# Designing a minibinder against a NUDIX hydrolase

The target is a NUDIX hydrolase from Alphaproteobacteria.

Target sequence: MTEGAVGLQYGALPYRFSDSGALEILLVTTRRTKRWMIPKGWPIKGLKGTKSAAREAYEEAGVQGSIRIKATGVFSYAKRFDDCDFVIPCEVLVFPLLVKRQNKTWPESRQRQTRWFTPEEALSAICEESLRGLIASLVREIRNAACSFEAGAEQDSRVSNRELSIASPTNRRPHTKPLHG

Starting binder: SEAERREFERLVELARRLRKRFVRLARRFKRGEADENEKRMLNSAANIQIGILRVLRRRYPGYPEFRRLFINTGAYDRVIREAERIIDELRQ

Co-folded model of the target and the binder:
């Protein structure tokens, strides 16, 4: 917990893949200021952090799916009580949630809007810099894993006639592709 | 609503935690034992206590637990008065 933080909350970072395979992030509007944010809230008595985050995602956005056991990180925000000219510094522990479905009606569907964003749109919509960092990190993680898998598949099927890019520009050798072994 | 009750309960929990911190640091400050970091922490605890109590009164004045803990005991006025006094002393 950072030195200045007073409140602790749990949040879910909901994501999915569209039919085309594109990564999408779900955001909800806050009740009072109508800002785009991830589902989050105070700890729910008797529930672990992951269960609290999952419950908030269901109650606020109607989504259900597979929530990660390990948090992806923490972001900070100022919880505002504007009617009292007062803020509480809060930290939110964030758990990625791979969404399997979004229900048509849910507890707060009349109070909050939801929207699926591309990663870039989500980063532009979020006001909190540290939350943008968490989203960017998750997106990078997912893309790197996909990239690593494709590189492994390509390597298994690669042709070993890799051109002789090896030498200097003054020398063009037809393939002398070394086969190891 | 359930969300409002959860907020109420967490604000009360925070107020209790900050009250413990405030009392401990205020005692050190009055003994001349608080360093500059401890004075900043004391000022923060005092201001946040006041803010939380005022939020509770404005948003949850009809909650029985609010009345039981803060109104019926006199703690609302007492805690705020003590915190304000410390803030004034820290400005000196």
């Amino acid at each position: 917990m950072t030195e200045g933080a007073v409140g602790l909350q749990y949040g879910a970072l909901p994501y999915r893949f569209s039919d085309s395979g594109a990564l999408e992030i779900l955001l909800v509007t806050t009740r009072r200021t109508k800002r785009w944010m991830i589902p989050k809230g105070w700890p729910i008595k008797g529930l672990k952090g992951t269960k609290s985050a999952a419950r908030e995602a269901y109650e606020e956005a109607g989504v259900q799916g597979s929530i990660r056991i390990k948090a992806t990180g923490v972001f900070s925000y100022a919880k505002r009580f504007d009617d009292c000219d007062f803020v509480i510094p809060c930290e939110v522990l964030v758990f990625p949630l791979l969404v399997k479905r979004q229900n048509k009606t849910w507890p707060e569907s009349r109070q909050r809007q939801t929207r699926w964003f591309t990663p870039e749109e989500a980063l532009s919509a979020i006001c909190e810099e540290s939350l943008r960092g968490l989203i960017a990190s998750l997106v990078r993680e997912i893309r790197n894993a996909a990239c690593s898998f494709e590189a492994g598949a390509e390597q298994d099927s690669r042709v070993s006639n890799r051109e002789l890019s090896i030498a200097s520009p003054t020398n063009r050798r037809p393939h002398t592709k070394p086969l190891h072994g | 609503s359930e969300a409002e009750r959860r907020e109420f309960e967490r604000l009360v929990e925070l107020a209790r935690r900050l009250r413990k911190r405030f009392v401990r640091l205020a005692r050190r400050f009055k003994r001349g034992e608080a360093d500059e970091n401890e004075k900043r922490m004391l000022n923060s605890a005092a201001n946040i206590q006041i803010g939380i109590l005022r939020v509770l009164r404005r948003r949850y004045p009809g909650y029985p637990e609010f009345r039981r803990l803060f109104i019926n005991t006199g703690a609302y006025d007492r805690v705020i008065r003590e915190a304000e006094r410390i803030i004034d002393e820290l400005r000196q």

Every structure and outcome here is a computed prediction, untested by experiment.

## The inward faces of helices 1 and 2

Problem: Binder L14, in helix 1, rests against target V6, G7 and W42. Judge the L14D variant: does predicted binding drop?

Solution: Yes, it drops, and the starting design remains the incumbent. The variant cannot be placed reliably on the target, but burying a charge among nonpolar neighbours is probably costly.

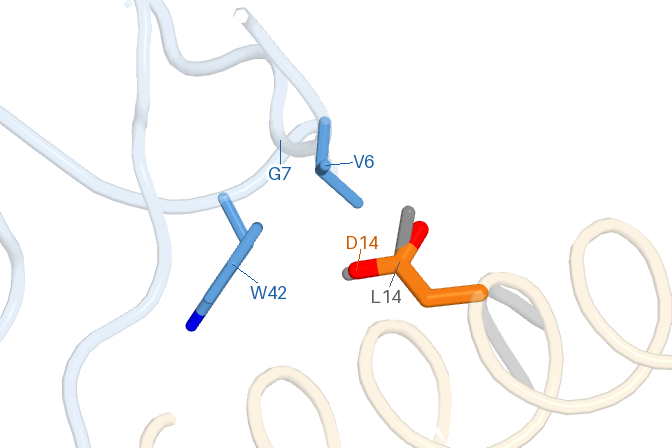
L14D laid onto the earlier pose near V6, G7 and W42, with the old side chain gray, the new one orange and target residues blue. The close-ups each come from a single predicted structure, whose polar contacts are dashed; only those that persist from model to model count as bonds in the text.

Problem: Binder V55, in helix 2, sits against target F81, C84 and F86. What does V55Y do to the modelled strength of the complex?

Solution: It weakens the modelled complex. No trustworthy pose emerges, so crowding by the larger ring is only an inference.

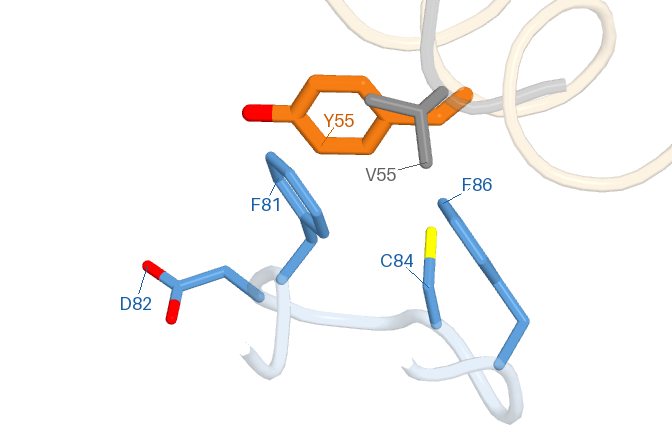
V55Y beside target F81, C84 and F86.

Problem: Binder R10 lies against target W42 and P43, hydrogen bonding to the P43 backbone. Is R10Y predicted to strengthen or weaken binding?

Solution: It is predicted to strengthen binding greatly, and this variant becomes the incumbent. Y10 touches target G7, W42 and P43 and hydrogen bonds to the L8 backbone. Binder L14 trades target W42 for I88, and binder I48 gains target V6. Tyrosine probably suits this site by combining a flat packing surface with a well-placed hydroxyl.

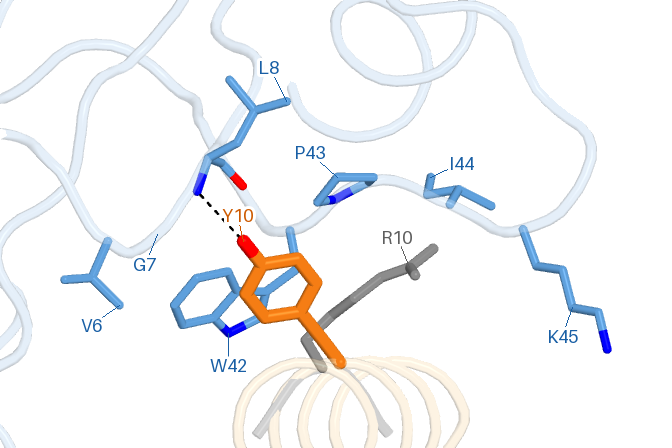
R10Y among target G7, L8, W42 and P43.

Problem: Binder I48 touches target V6 and F86. If I48F went into helix 2, would the computed complex be more or less stable?

Solution: More stable by prediction, so the replacement is kept. F48 retains those partners and adds target P89, probably because its ring covers more nonpolar surface. Binder E7 gains target F81, while binder L14 loses target I88.

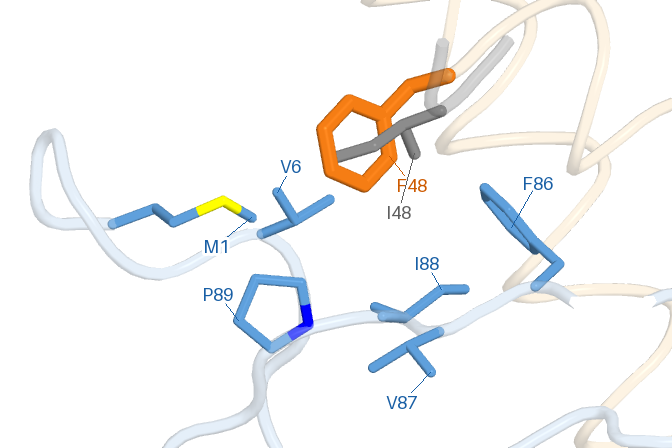
I48F near target V6, F86 and P89.

## Along helix 1

Problem: Binder E4 has no persistent target contact. Suppose E4D were present. Would predicted binding be poorer?

Solution: No, it is predicted to be about as good, and the incumbent stays. D4 forms a salt bridge with target R31, perhaps too exposed to water to matter.

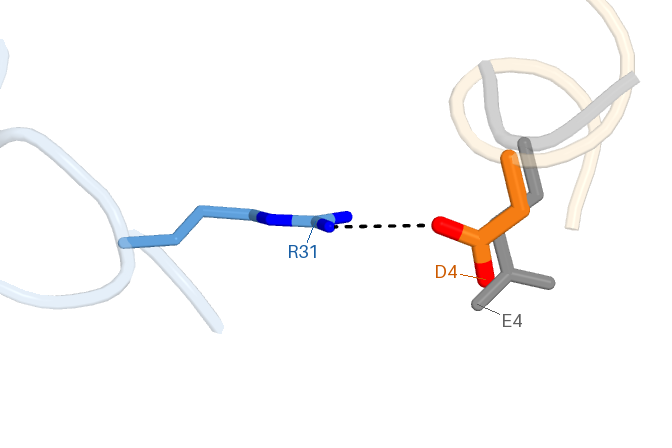
E4D with target R31.

Problem: In the incumbent, binder L14 contacts target V6. Judge the L14H variant: does computed binding drop?

Solution: Yes, it drops steeply. H14 touches target A5 and hydrogen bonds to the G4 backbone, while binder L11 loses target F81. Together with L14D, this suggests that polar side chains fit poorly here.

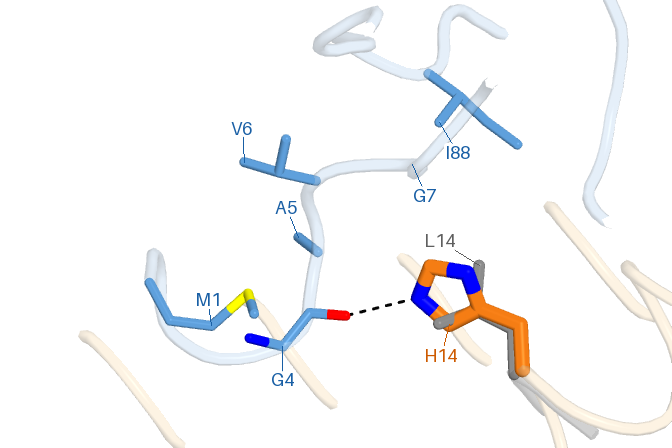
L14H near target G4, A5 and V6.

## Helix 2 and the target's 81–88 segment

Problem: Binder R58 leans on target D83 and C84, forming a salt bridge with D83. What does R58Y do to the complex's predicted strength?

Solution: It lowers it. Y58 touches the same residues but cannot pair charges with D83, the likely cause of the loss.

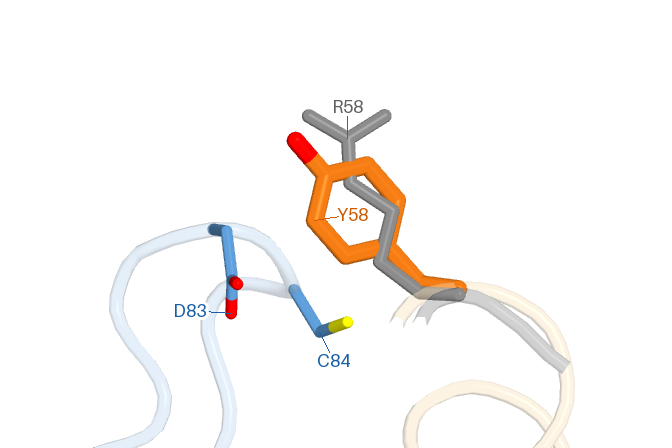
R58Y beside target D83 and C84.

Problem: Binder V55 still meets target F81, C84 and F86. Is V55E predicted to strengthen or weaken binding?

Solution: It is predicted to weaken binding severely. E55 keeps only F81. Binder E7 loses target F81, binder R58 loses target C84, and binder R59 loses its salt bridge to target D83. A carboxylate seems ill suited to this oily patch beside an acidic loop.

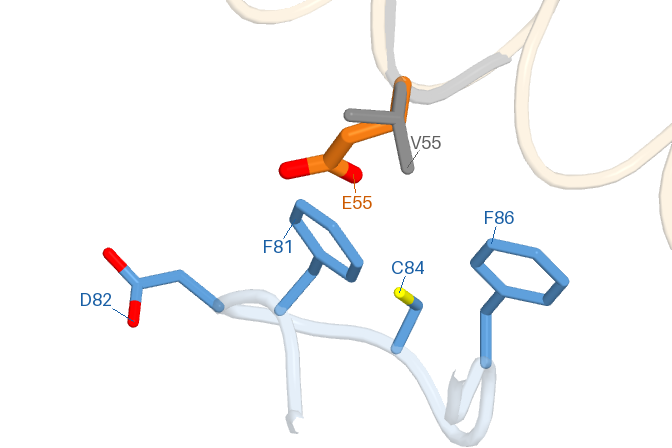
V55E with target F81, D82, C84 and F86.

Problem: Binder I52 rests on target F86. With I52F, would the modelled complex be more or less stable?

Solution: Far less stable in the model. F52 adds target I88, and binder L11 gains target W42, but binder E7, Y10 and V55 lose target F81, G7 and C84, respectively. The extra bulk may shift the binder out of its seat.

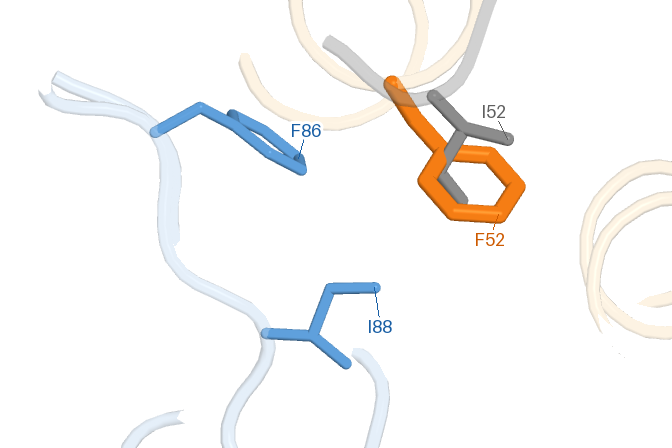
I52F beside target F86 and I88.

Problem: Binder R59 lies along target F81 and forms a salt bridge with D83. Suppose R59N were present. Would expected binding be poorer?

Solution: Yes, poorer. N59 only grazes target F81 and D82. Binder R58 switches its salt bridge from target D83 to D82, binder V55 loses target C84, and binder I52 gains target I88. Asparagine is probably too short to cover this surface.

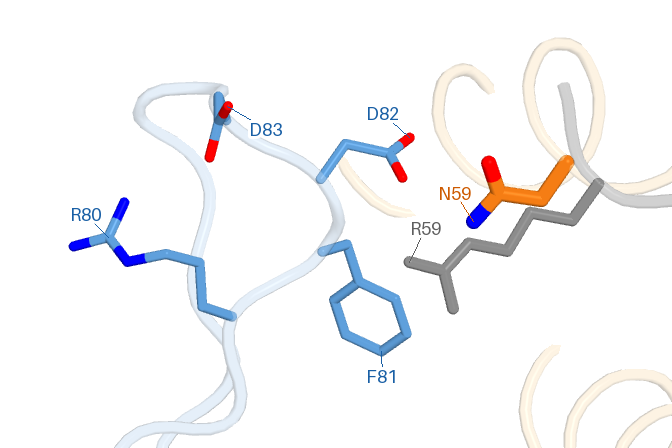
R59N near target F81, D82 and D83.

## Helix 1 near target V6, W42 and F81

Problem: Binder R17 has no lasting target contact in the incumbent. Judge the R17M variant: does predicted binding drop?

Solution: No, it holds steady, and R17 stays. M17 also finds no steady partner. Binder R58 loses its salt bridge to target D83, and the contacts do not explain why that is tolerated in this round.

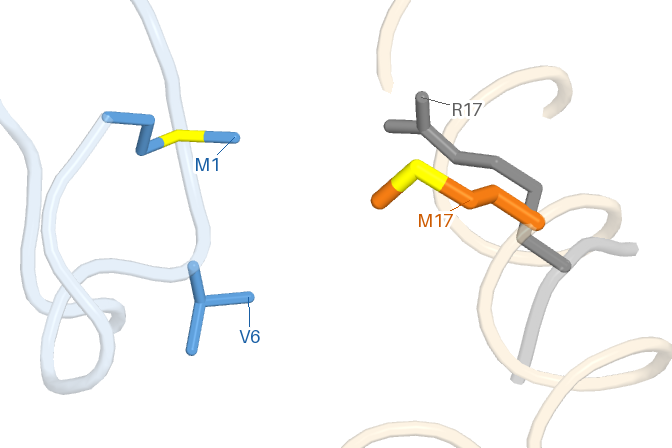
R17M near target M1 and V6.

Problem: Binder E7 presses against target W42 and F81. What does E7A do to the computed strength of the complex?

Solution: It reduces it sharply. A7 merely brushes W42, suggesting that glutamate's longer side chain supplies important packing against these rings.

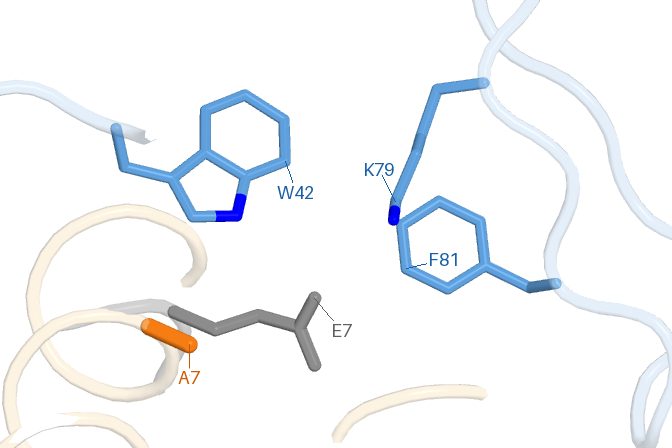
E7A with target W42, K79 and F81.

Problem: Binder L11 touches target F81. Is L11I predicted to strengthen or weaken binding?

Solution: Neither; predicted binding stays about the same, and L11 is retained. I11 also meets F81, so either isomer appears adequate.

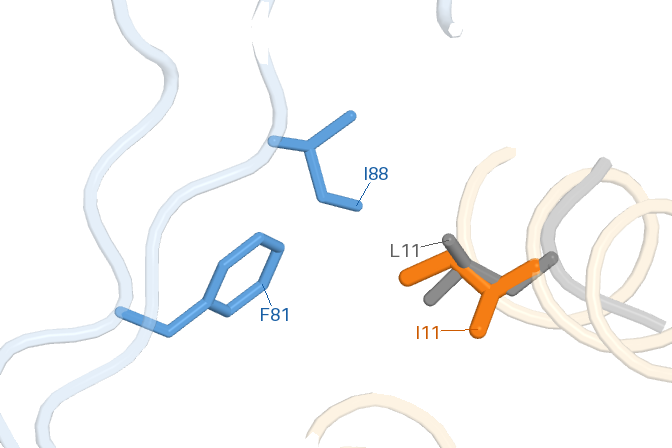
L11I near target F81 and I88.

## Around target F86

Problem: Binder F48 contacts target V6, F86 and P89. If F48M went in, would the predicted complex be more or less stable?

Solution: About equally stable, so the incumbent keeps F48. M48 touches target V6, F86 and I88. Like phenylalanine, methionine may offer nonpolar reach that isoleucine lacks.

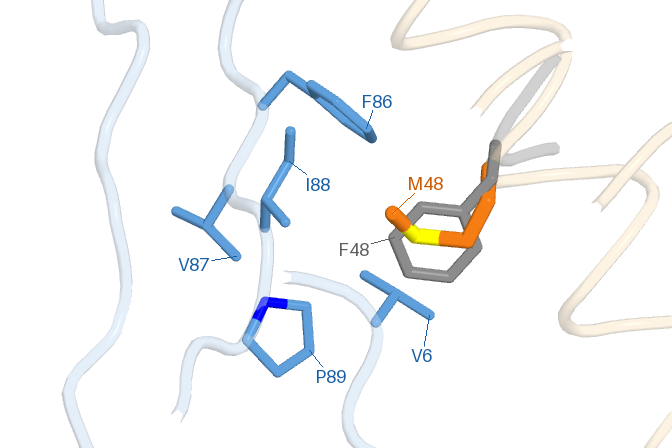
F48M among target V6, F86, I88 and P89.

Problem: Binder V55 adjoins target F81, C84 and F86. Suppose V55F were present. Would modelled binding be poorer?

Solution: Yes, poorer. F55 keeps these partners and binder L11 gains target W42, but binder F48 loses target F86, and binder R59 loses target F81 and the D83 salt bridge. As with tyrosine, the ring is probably too large.

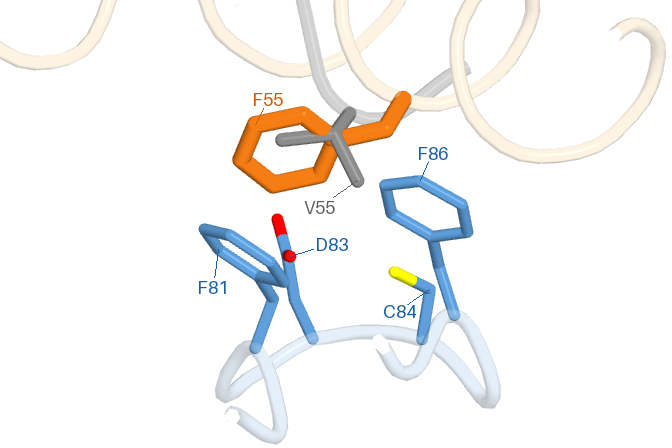
V55F beside target F81, C84 and F86.

## The margins of the interface

Problem: Binder A15 makes no consistent contact with the target. Judge the A15F variant: does predicted binding drop?

Solution: No, it climbs, and the replacement joins the incumbent. F15 has no consistent target partner either, so contacts do not explain the gain. Better packing within the binder is one possibility.

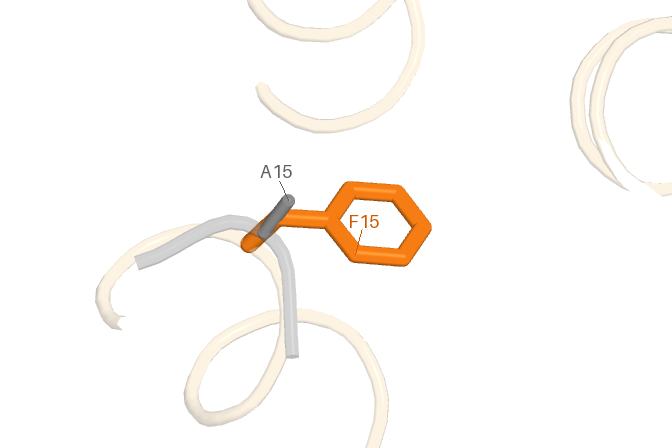
A15F, with no target residue close enough to draw.

Problem: Binder R59 meets target F81 and pairs with the charge of D83. What does R59Y do to the complex's expected strength?

Solution: Nothing notable, so R59 stays. Y59 covers target F81, D83 and C84 and hydrogen bonds to the D83 backbone. Binder E7 gains a hydrogen bond to target W42 and a salt bridge to K79. These contacts may offset the lost charge pair, as asparagine's apparently cannot.

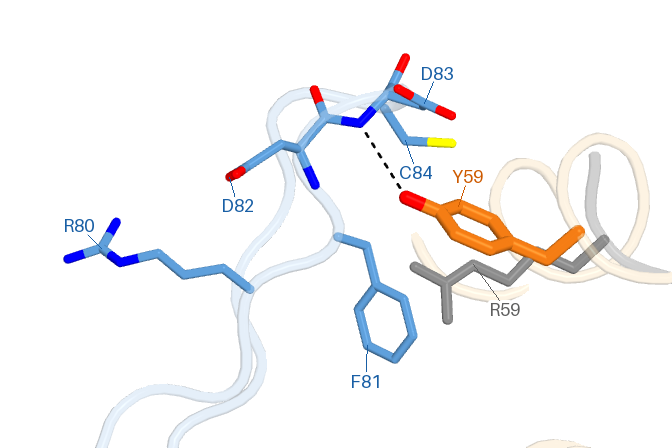
R59Y near target F81, D83 and C84.

## What the target wants

The highest-ranked variant is R10Y/A15F/I48F, predicted to bind far better than the start, with a confidently modelled interface.

Final binder: SEAERREFEYLVELFRRLRKRFVRLARRFKRGEADENEKRMLNSAANFQIGILRVLRRRYPGYPEFRRLFINTGAYDRVIREAERIIDELRQ

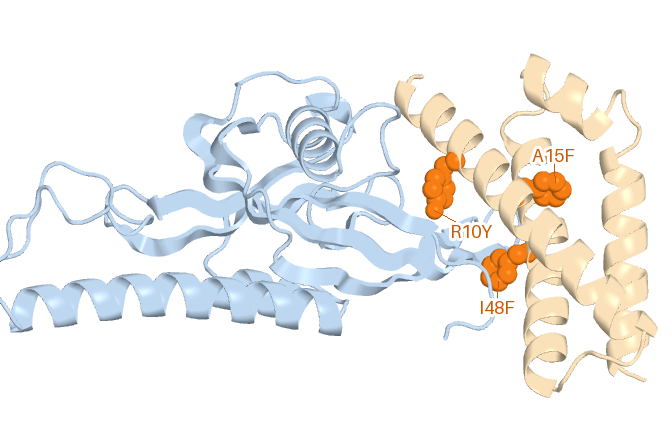
The whole final complex, with the target pale blue, the binder pale orange and the R10Y/A15F/I48F side chains as orange spheres.

On binder helix 1, the predictions favor tyrosine at 10, against target W42 and P43 and bonded to the L8 backbone. They also favor glutamate over alanine at 7, leucine or isoleucine at 11, and nonpolar leucine at 14. Phenylalanine at 15 helps without steady target contact, while positions 4 and 17 tolerate the replacements tried.

On helix 2, they favor phenylalanine or methionine at 48, with compact isoleucine at 52 and valine at 55 against target F86. Near target D83, they favor arginine at 58 and a far-reaching side chain, arginine or tyrosine, at 59.

They disfavor polar residues at binder position 14, negative charge at 55, aromatic bulk at 52 or 55, tyrosine at 58, and shortened side chains at 7 or 59.